An exposed β-strand edge poses a mixed chemical problem: its backbone offers hydrogen bonds, but a partner strand must also accommodate the nonpolar and charged side chains around it. Such was the site on this bacterial AB hydrolase-1 domain-containing protein, here paired with a 74-residue minibinder. All structures were predicted, and every outcome was calculated from them rather than measured.

Target sequence: MAVHGWFSDRAAYAAMLPHVDRRGFTYVLPDLRGYGEARDIPGSYTTGEAGGDLLALADHLGWERFSLIGHSMGGAVVQRVVAAAPHRVRRLVGVAPVPASGVPMEGEQWQLFADAPDRPENRRAIIDRTTGGRHPAAWLDLMVRHSLEHSDPKALRAWLDSWALEDFHEDIAGAQVPVRIVVGAHDPALTAEVMRQTWLRWYVNAELVELEYAGHYPADETPQELVRAVEDFITADE

Starting binder: MQLRIKDEFVVIKFPFLINGRPVAITDVFFDAEVDLDDLRAFLNTIRRASGDDSEEMKQAIEDFLREVEEYRNQ

In silico complex, binder last:
């Protein structure tokens, strides 16, 4: 299951799909509550609720044991699955993933994120900064337009409080699930150092891969490199 | 449940339900060259999980499997 981030929907993985091993993998791409075709689905809009939703989805698929990919906010969501049912998770890939301890923000930085659900210019500024300012205006405008068209602003505001402010790392600390963290070298916020202080401290079987030419959105920025980093890891049947 | 072939994938779109209420909309991607018996088994698993025992849906699954087979022969 591949879980999208805060500004995305299931189309977050669309650029990756032409590069996947179609014979080796079945990809399952949910829209979380408040996003895409699930835009009008009510809920608490929390990572804990979404983790429960993914477990119920796995049950409907007849999947007793499955691999997870989580991008950004989706990284927090997939850890809720590990917390609730570690035996169900075969392998976990975090892509620029939010740690189980949240993302500390203050002052103007918090306000930038808190207002972004209702302000296209704030979404644009966040996407631009988290990709290191390396993308042209047209690319940023496409990312912002898709995000606005495929999200409920009220849901996004509630989601922010969950992924940024909730700390559940004690529920996953010491977990044995094999984990690969994929970070973009141009992500100034969710860095390799942040991952060493969080994910790599808590997960016993964790490793880190850095993508030289990506920021916060490797699935859009370097889809082919991301597919290799994901599939080499989840193919390694132990 | 919506069934299509796109860009060498079989794409299955369905609402995921808890107590009859949608909680997610999901796309599932298979290779268009997937074993037809495996695809049939999967589609019927999703049909049963959705509570759809109609002959209309069972026939729609068989019609789609023929569409996949014809796609492979193009």
């Amino acid at each position: 299951m591949a879980v999208h981030g805060w500004f995305s929907d299931r189309a977050a993985y669309a650029a990756m799909l032409p590069h996947v091993d179609r014979r080796g993998f079945t990809y399952v791409l949910p829209d979380l509550r408040g996003y895409g075709e699930a835009r009008d689905i009510p809920g608490s809009y929390t990572t804990g609720e979404a983790g429960g939703d993914l477990l119920a989805l796995a049950d409907h698929l007849g999947w007793e044991r499955f691999s997870l990919i989580g991008h950004s906010m989706g990284g927090a969501v997939v850890q809720r699955v590990v917390a609730a049912a570690p035996h169900r998770v075969r392998r976990l890939v975090g892509v620029a993933p939010v740690p189980a301890s949240g993302v500390p923000m203050e002052g103007e930085q918090w306000q930038l994120f808190a207002d972004a659900p209702d302000r296209p210019e704030n979404r644009r500024a966040i996407i631009d900064r988290t990709t290191g300012g390396r993308h042209p205006a047209a690319w940023l405008d496409l990312m912002v337009r898709h995000s606005l068209e495929h999200s409920d602003p009220k849901a996004l505001r509630a989601w922010l409080d969950s992924w940024a402010l909730e700390d559940f790392h004690e529920d996953i600390a010491g977990a044995q699930v094999p984990v690969r963290i994929v970070v973009g070298a141009h992500d100034p916020a969710l860095t390799a150092e942040v991952m060493r202080q969080t994910w790599l401290r808590w997960y016993v079987n964790a490793e880190l891969v850095e993508l030289e030419y990506a920021g916060h959105y490797p699935a859009d920025e370097t889809p082919q490199e991301l597919v290799r980093a994901v599939e080499d890891f989840i193919t390694a049947d132990e | 449940m919506q069934l299509r072939i796109k860009d060498e994938f079989v794409v299955i779109k369905f609402p995921f339900l808890i107590n009859g209420r949608p909680v997610a909309i999901t796309d599932v991607f298979f290779d268009a060259e997937v074993d037809l018996d495996d695809l049939r088994a999967f589609l019927n698993t999703i049909r049963r999980a959705s509570g759809d025992d109609s002959e209309e849906m069972k026939q729609a699954i068989e019609d789609f499997l023929r569409e996949v087979e014809e796609y492979r022969n193009q």

In the starting model, the binder's third strand ran along the target's, with binder Ile25, Asp27 and Phe29 making backbone hydrogen bonds to target Asp31, Leu29 and Tyr27, respectively. The binder's second strand and first helix lay against the target helix bearing Ala56, Leu57, His60 and Leu61. Each variant was made from the best design so far, called the parent, and compared with it.

Phe14Lys/Asp27Trp scored far below the starting parent. Binder Phe14 had rested on target Leu57, and Asp27 had formed a salt bridge with target Arg10. The swaps put a charge at a nonpolar contact and a bulky ring in place of an ion pair. Either could have been costly, but the variant could not be placed reliably, so its contacts were unknown.

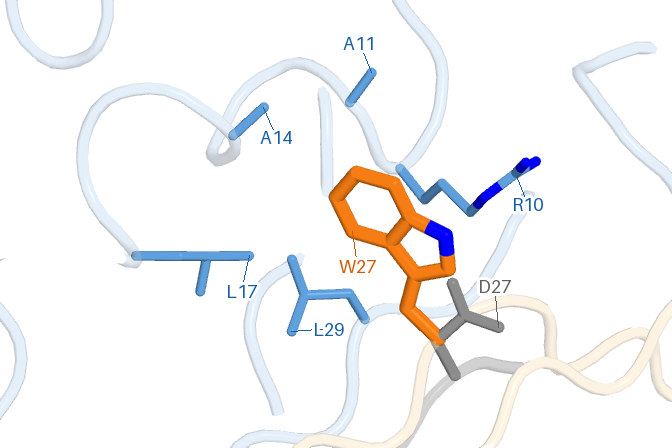
Asp27Trp is shown near target Arg10, Leu17 and Leu29, with the old side chain gray, the new one orange and target residues blue. Only one of the repeated predictions is pictured each time, with dashes for its possible hydrogen bonds; the text counts only contacts that most of the models share.

Val23Asp/Val28Ile was disfavored by the calculation. Binder Val23 had lain against target Arg33 and Asp53, whereas aspartate only grazed target Ile41, perhaps repelled by Asp53. Binder Ile28 met target Val28 just as the valine had, which made position 23 the likelier source of the loss.

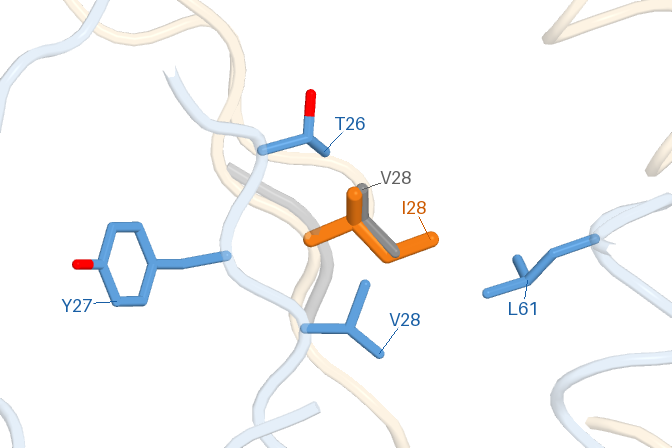
Binder Val28Ile is shown with target Thr26, Tyr27, Val28 and Leu61.

With Asp27Met/Ile46Ser, the modelled interface deteriorated sharply. Methionine kept the backbone bond to target Leu29 and still touched target Arg10, but could not form the salt bridge. Ser46 gained a hydrogen bond to target His60, while binder Phe14 and Val23 lost their packing. The new bond apparently could not offset these losses.

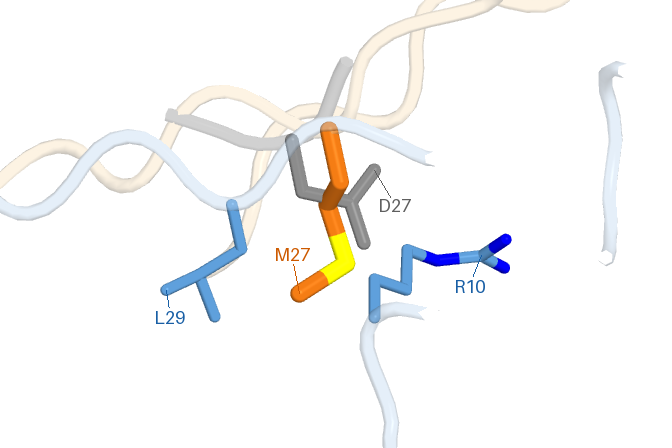
Asp27Met is shown beside target Arg10 and Leu29.

Asp31Asn/Ile46Met was strongly disfavored. At binder position 31, a salt bridge with target Arg22 gave way to hydrogen bonds with the backbone of target Arg22 and Arg23. Met46 settled against target His60 and Leu61, which isoleucine had only brushed. The charge may have mattered more than the added contacts, although a cost from methionine could not be excluded.

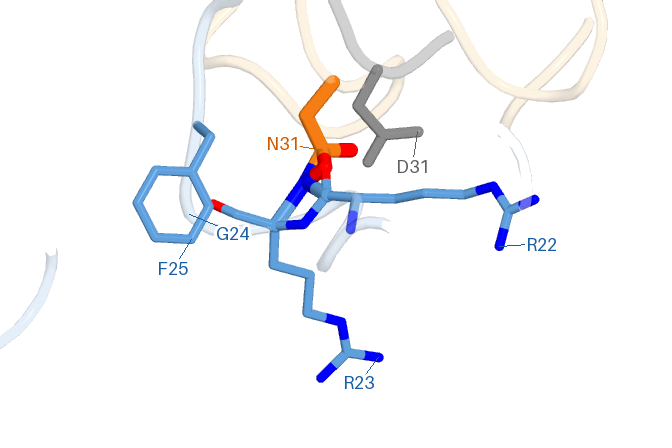
Binder Asp31Asn is shown with target Arg22, Arg23, Gly24 and Phe25.

The binder swaps Val28Phe/Phe29Asp scored far below the parent. The valine had contacted target Val28, and Phe29 had covered target Leu17 and Leu29. The prediction gave no dependable arrangement for this variant. Crowding at the strand pairing and a carboxylate facing two leucines were both plausible causes.

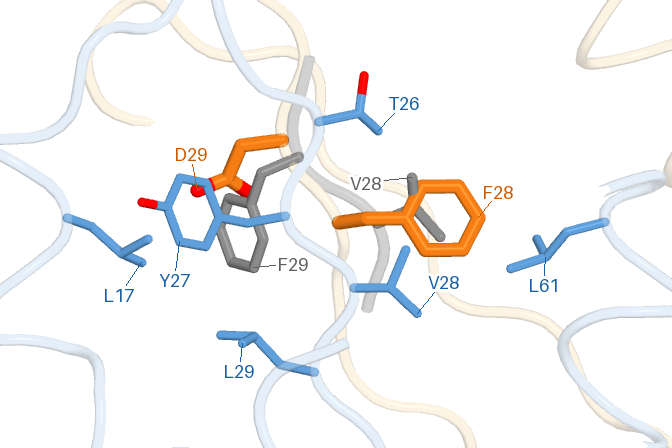
Val28Phe/Phe29Asp is overlaid on the parent's pose, near target Leu17, Tyr27, Val28 and Leu29.

With Glu8Gly/Phe16Val, the modelled interface improved greatly, and this variant became the parent. Gly8 replaced a salt bridge to target Arg22 with a hydrogen bond from its backbone. Val16 kept contact with target Ala56 and Leu57 but not His60, which now bonded to the backbone of binder Leu17. Binder Thr26 gained a hydrogen bond to the backbone of target Leu29 and contact with Leu57, while binder Pro22 drew away from target Ile41. A smaller residue at 16 may have let the sheet sit closer, but neither swap was tested alone.

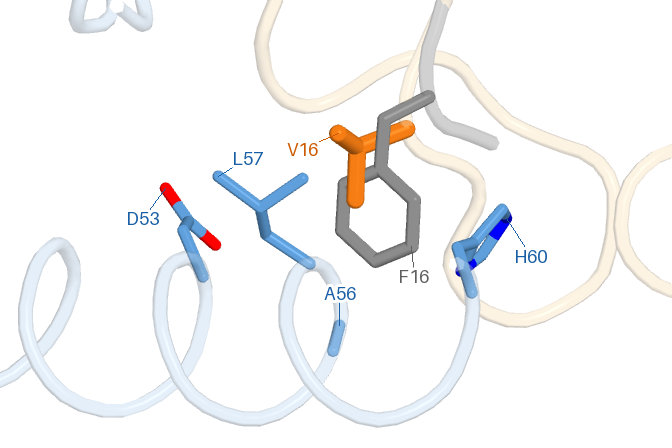
Phe16Val is shown with target Asp53, Ala56, Leu57 and His60.

Phe30Ile/Ser50Leu was favored by the calculation, and both swaps were carried forward. Ile30 lay against target Thr26 as phenylalanine had, and Leu50, like serine, only skimmed target His60. Binder Ile46 gained packing against target Leu61, suggesting a better-seated helix; the contacts of the swapped residues themselves did not explain the gain.

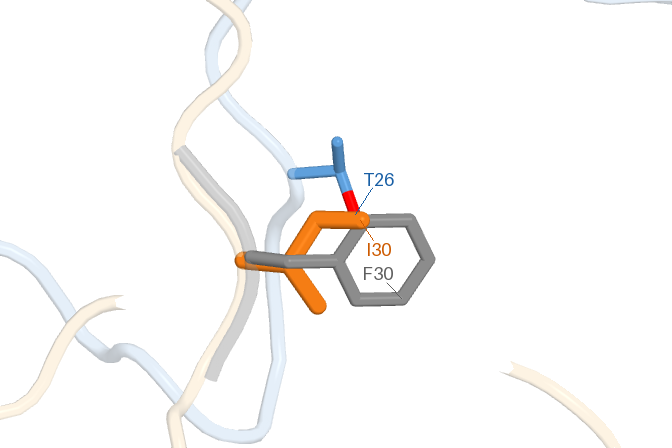
Phe30Ile is shown next to target Thr26.

Pro15Lys/Ile46Gln scored below this new parent. Position 15 stayed at the fringe of target His60, while Gln46 retained contact with target Leu61 and bonded to the His60 backbone. Elsewhere, binder Gly8 lost its bond to target Arg22 and Ile30 lost contact with target Thr26. A polar residue at 46, or removal of the proline, may have shifted the binder.

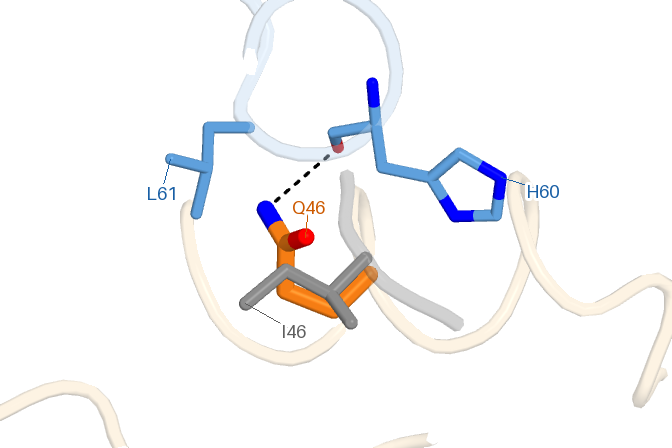
Ile46Gln is shown with target His60 and Leu61.

Glu33Asp/Ala49Thr scored level with the parent, which was retained. Either acid at binder position 33 scarcely reached target Arg23. Thr49 added hydrogen bonding to target His60, where alanine had simply packed. Such bonds may gain little when they replace bonds to water.

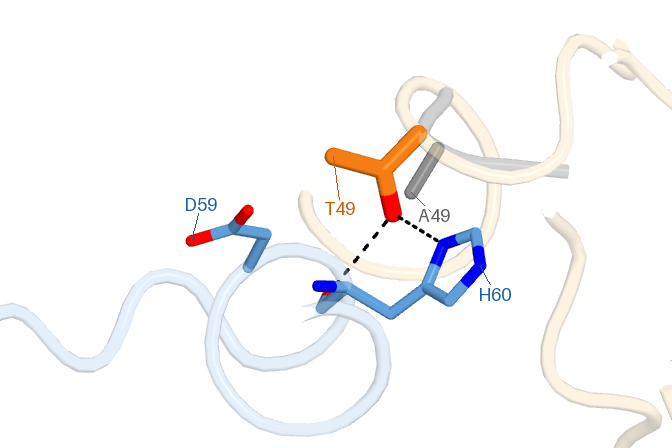
Ala49Thr is shown beside target Asp59 and His60.

Thr26Val/Glu33Asp in the binder left the modelled interface about the same and was not adopted. Valine, similar in shape to threonine, preserved the packing against target Pro30 and Leu57 without the hydrogen bond to target Leu29. Asp33 remained peripheral, and binder Phe9 lost contact with target Leu17. The hydroxyl at 26 appeared dispensable.

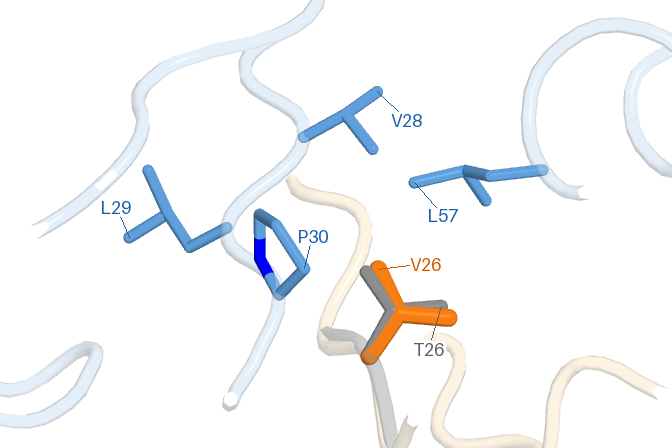
Binder Thr26Val is shown among target Val28, Leu29, Pro30 and Leu57.

The calculation disfavored Val16Leu/Ile25Glu. Leu16 extended to target Asp53 and His60, and binder Thr26 lost its bond to target Leu29. Glu25 kept the strand pairing but gave up isoleucine's contact with target Ile41 and brought a negative charge close to target Glu37. Repulsion there, added bulk at 16, or both could have accounted for the decline.

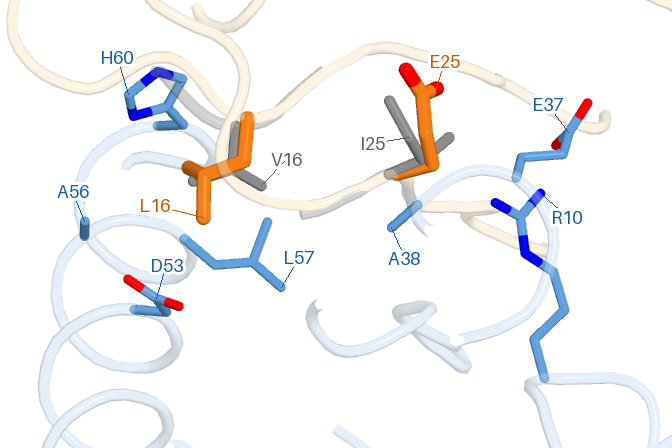
Val16Leu/Ile25Glu is shown with target Glu37, Ala38, Asp53, Ala56, Leu57 and His60.

Phe14Tyr/Asp27Gly scored below the parent. In that parent, binder Phe14 spanned target Leu57, His60 and Leu61; tyrosine lost Leu57. Gly27 maintained the backbone bond to target Leu29 but had no side chain to offer target Arg10. As with methionine, this suggested that strand pairing alone was insufficient at 27, though the tyrosine may have contributed.

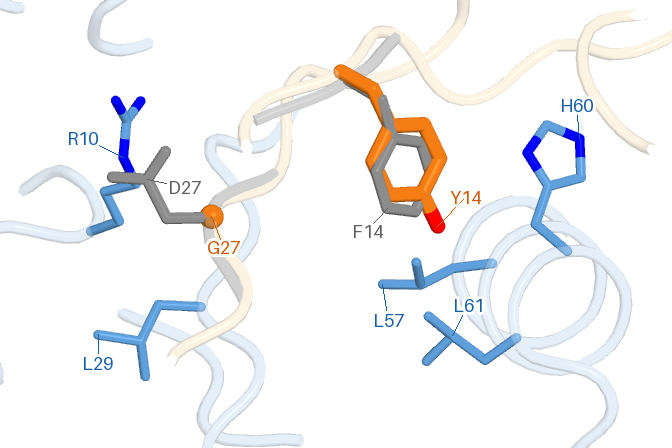
Phe14Tyr/Asp27Gly is shown with target Arg10, Leu29, Leu57, His60 and Leu61.

The binder variant Leu17Thr/Pro22Ala was neither favored nor disfavored, so the parent stood. Thr17 kept its backbone bond to target His60 and added one from its side chain, while Ala22, like proline, hardly met target Ile41. Neither side chain seemed decisive.

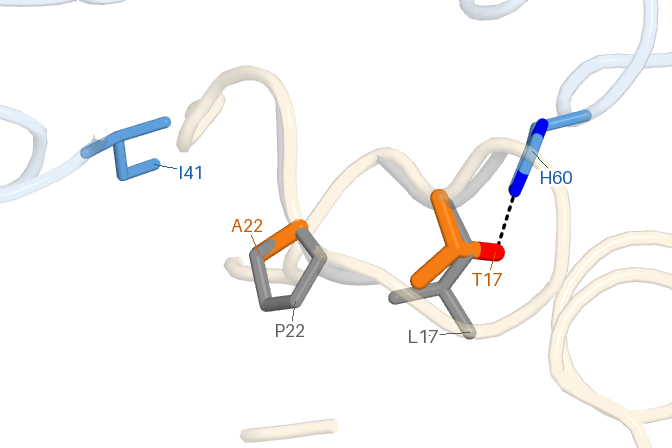
Binder Leu17Thr/Pro22Ala is shown near target Ile41 and His60.

Arg66Lys/Glu69Lys scored on a par with the parent and was not kept. Both positions lay in the binder's second helix and had no lasting contact with the target before or after, which probably explained why even a charge reversal was tolerated.

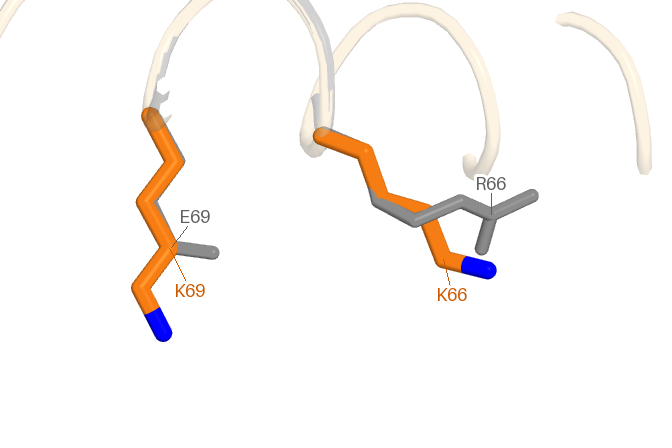
Arg66Lys/Glu69Lys is shown with no target residue near enough to be drawn.

With Phe14Gln/Phe29Lys, the modelled interface deteriorated. Gln14 only brushed the target helix that phenylalanine had covered. Lys29 kept the backbone pairing and still lay along target Leu17 and Leu29, but brought a charge to that nonpolar patch. Binder Phe9 and Ile25 also lost contact with target Leu17 and Ile41, respectively. Flexible polar chains were presumably poor substitutes for one or both rings.

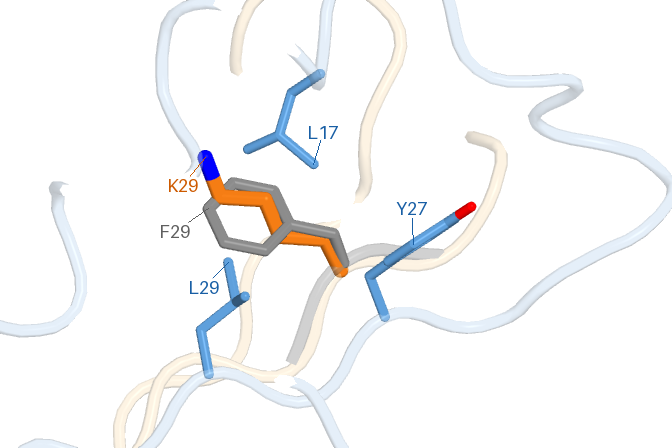
Phe29Lys is shown with target Leu17, Tyr27 and Leu29.

Val16Trp/Ile25Lys was heavily disfavored. Trp16 reached beyond valine's contacts to target Pro30, Asp53 and His60, and binder Phe14 lost its hold on His60. Lys25 touched target Glu37 without forming a salt bridge and no longer met target Ala38 or Ile41. Both charges at 25 had now fared poorly, but each came with a larger residue at 16, so crowding and lost nonpolar packing could not be separated.

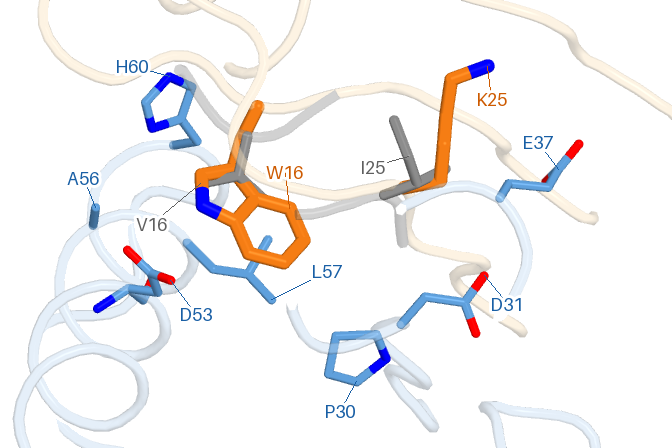
Val16Trp/Ile25Lys is shown with target Pro30, Glu37, Asp53, Leu57 and His60.

Val23Glu/Phe29Gln scored far below the parent. Glu23 gained a salt bridge to target Arg33 but lost valine's contact with target Asp53. Gln29 held the backbone pairing and its contact with target Leu17, yet shifted from target Leu29 to Tyr27. Binder Thr26 also lost its hydrogen bond. The ion pair seemingly did not compensate for poorer nonpolar coverage.

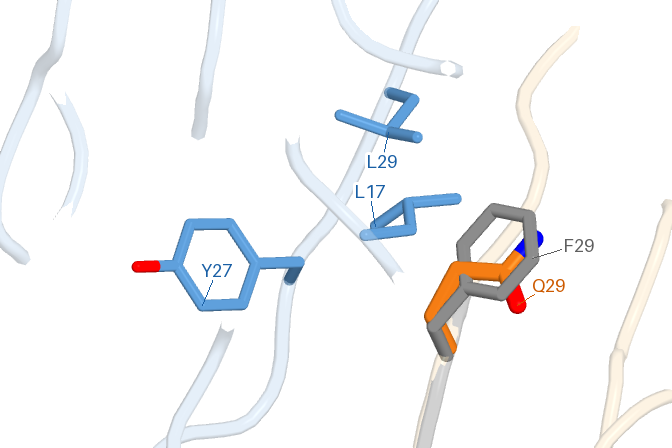
Phe29Gln is shown beside target Leu17, Tyr27 and Leu29.

Thr26Val/Arg72Gln in the binder made no appreciable difference to the calculation and was not carried forward. Valine again kept the contacts with target Pro30 and Leu57 while giving up the bond to target Leu29, and binder Ile30 slipped off target Thr26. Position 72 made no stable target contact with either side chain. This supported the inference that shape mattered more than the hydroxyl at binder position 26.

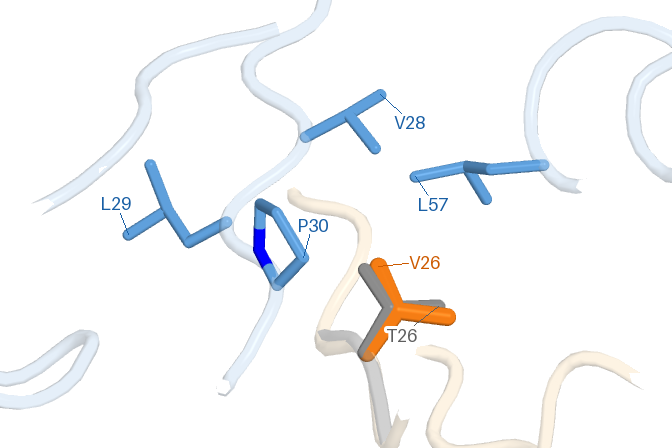
Binder Thr26Val is shown against target Val28, Leu29, Pro30 and Leu57.

The best design overall carried Glu8Gly/Phe16Val/Phe30Ile/Ser50Leu. It scored far above the start, and its interface was predicted with confidence.

Final binder: MQLRIKDGFVVIKFPVLINGRPVAITDVFIDAEVDLDDLRAFLNTIRRALGDDSEEMKQAIEDFLREVEEYRNQ

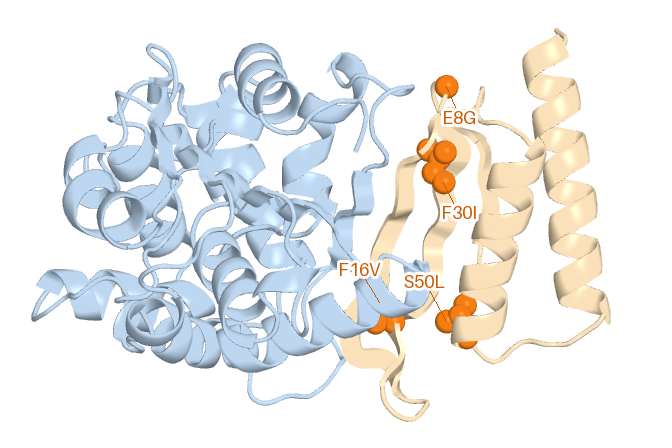
The whole final complex is shown with the target pale blue, the binder pale orange and side chains that differ from the start as orange spheres.

Taken together, the predictions favored a binder strand paired through positions 25, 27 and 29 with target Asp31, Leu29 and Tyr27. Around it they favored nonpolar binder side chains: Phe29 over target Leu17 and Leu29, Val23 and Ile25 at one end of the strand, and Phe14, a compact Val16 and Ile46 against the target helix. They also favored keeping binder Asp27 and Asp31 opposite target Arg10 and Arg22. Because swaps came in pairs, these preferences remained inferences, as did the individual value of Gly8, Ile30 and Leu50.

The calculation tolerated threonine or valine at binder position 26, along with the swaps tried at 17, 22, 33, 49 and in the second helix. It disfavored variants that removed either salt-bridging aspartate, enlarged Val16, charged position 23 or 25, or made 14 or 29 more polar, even when they gained hydrogen bonds or a salt bridge in return.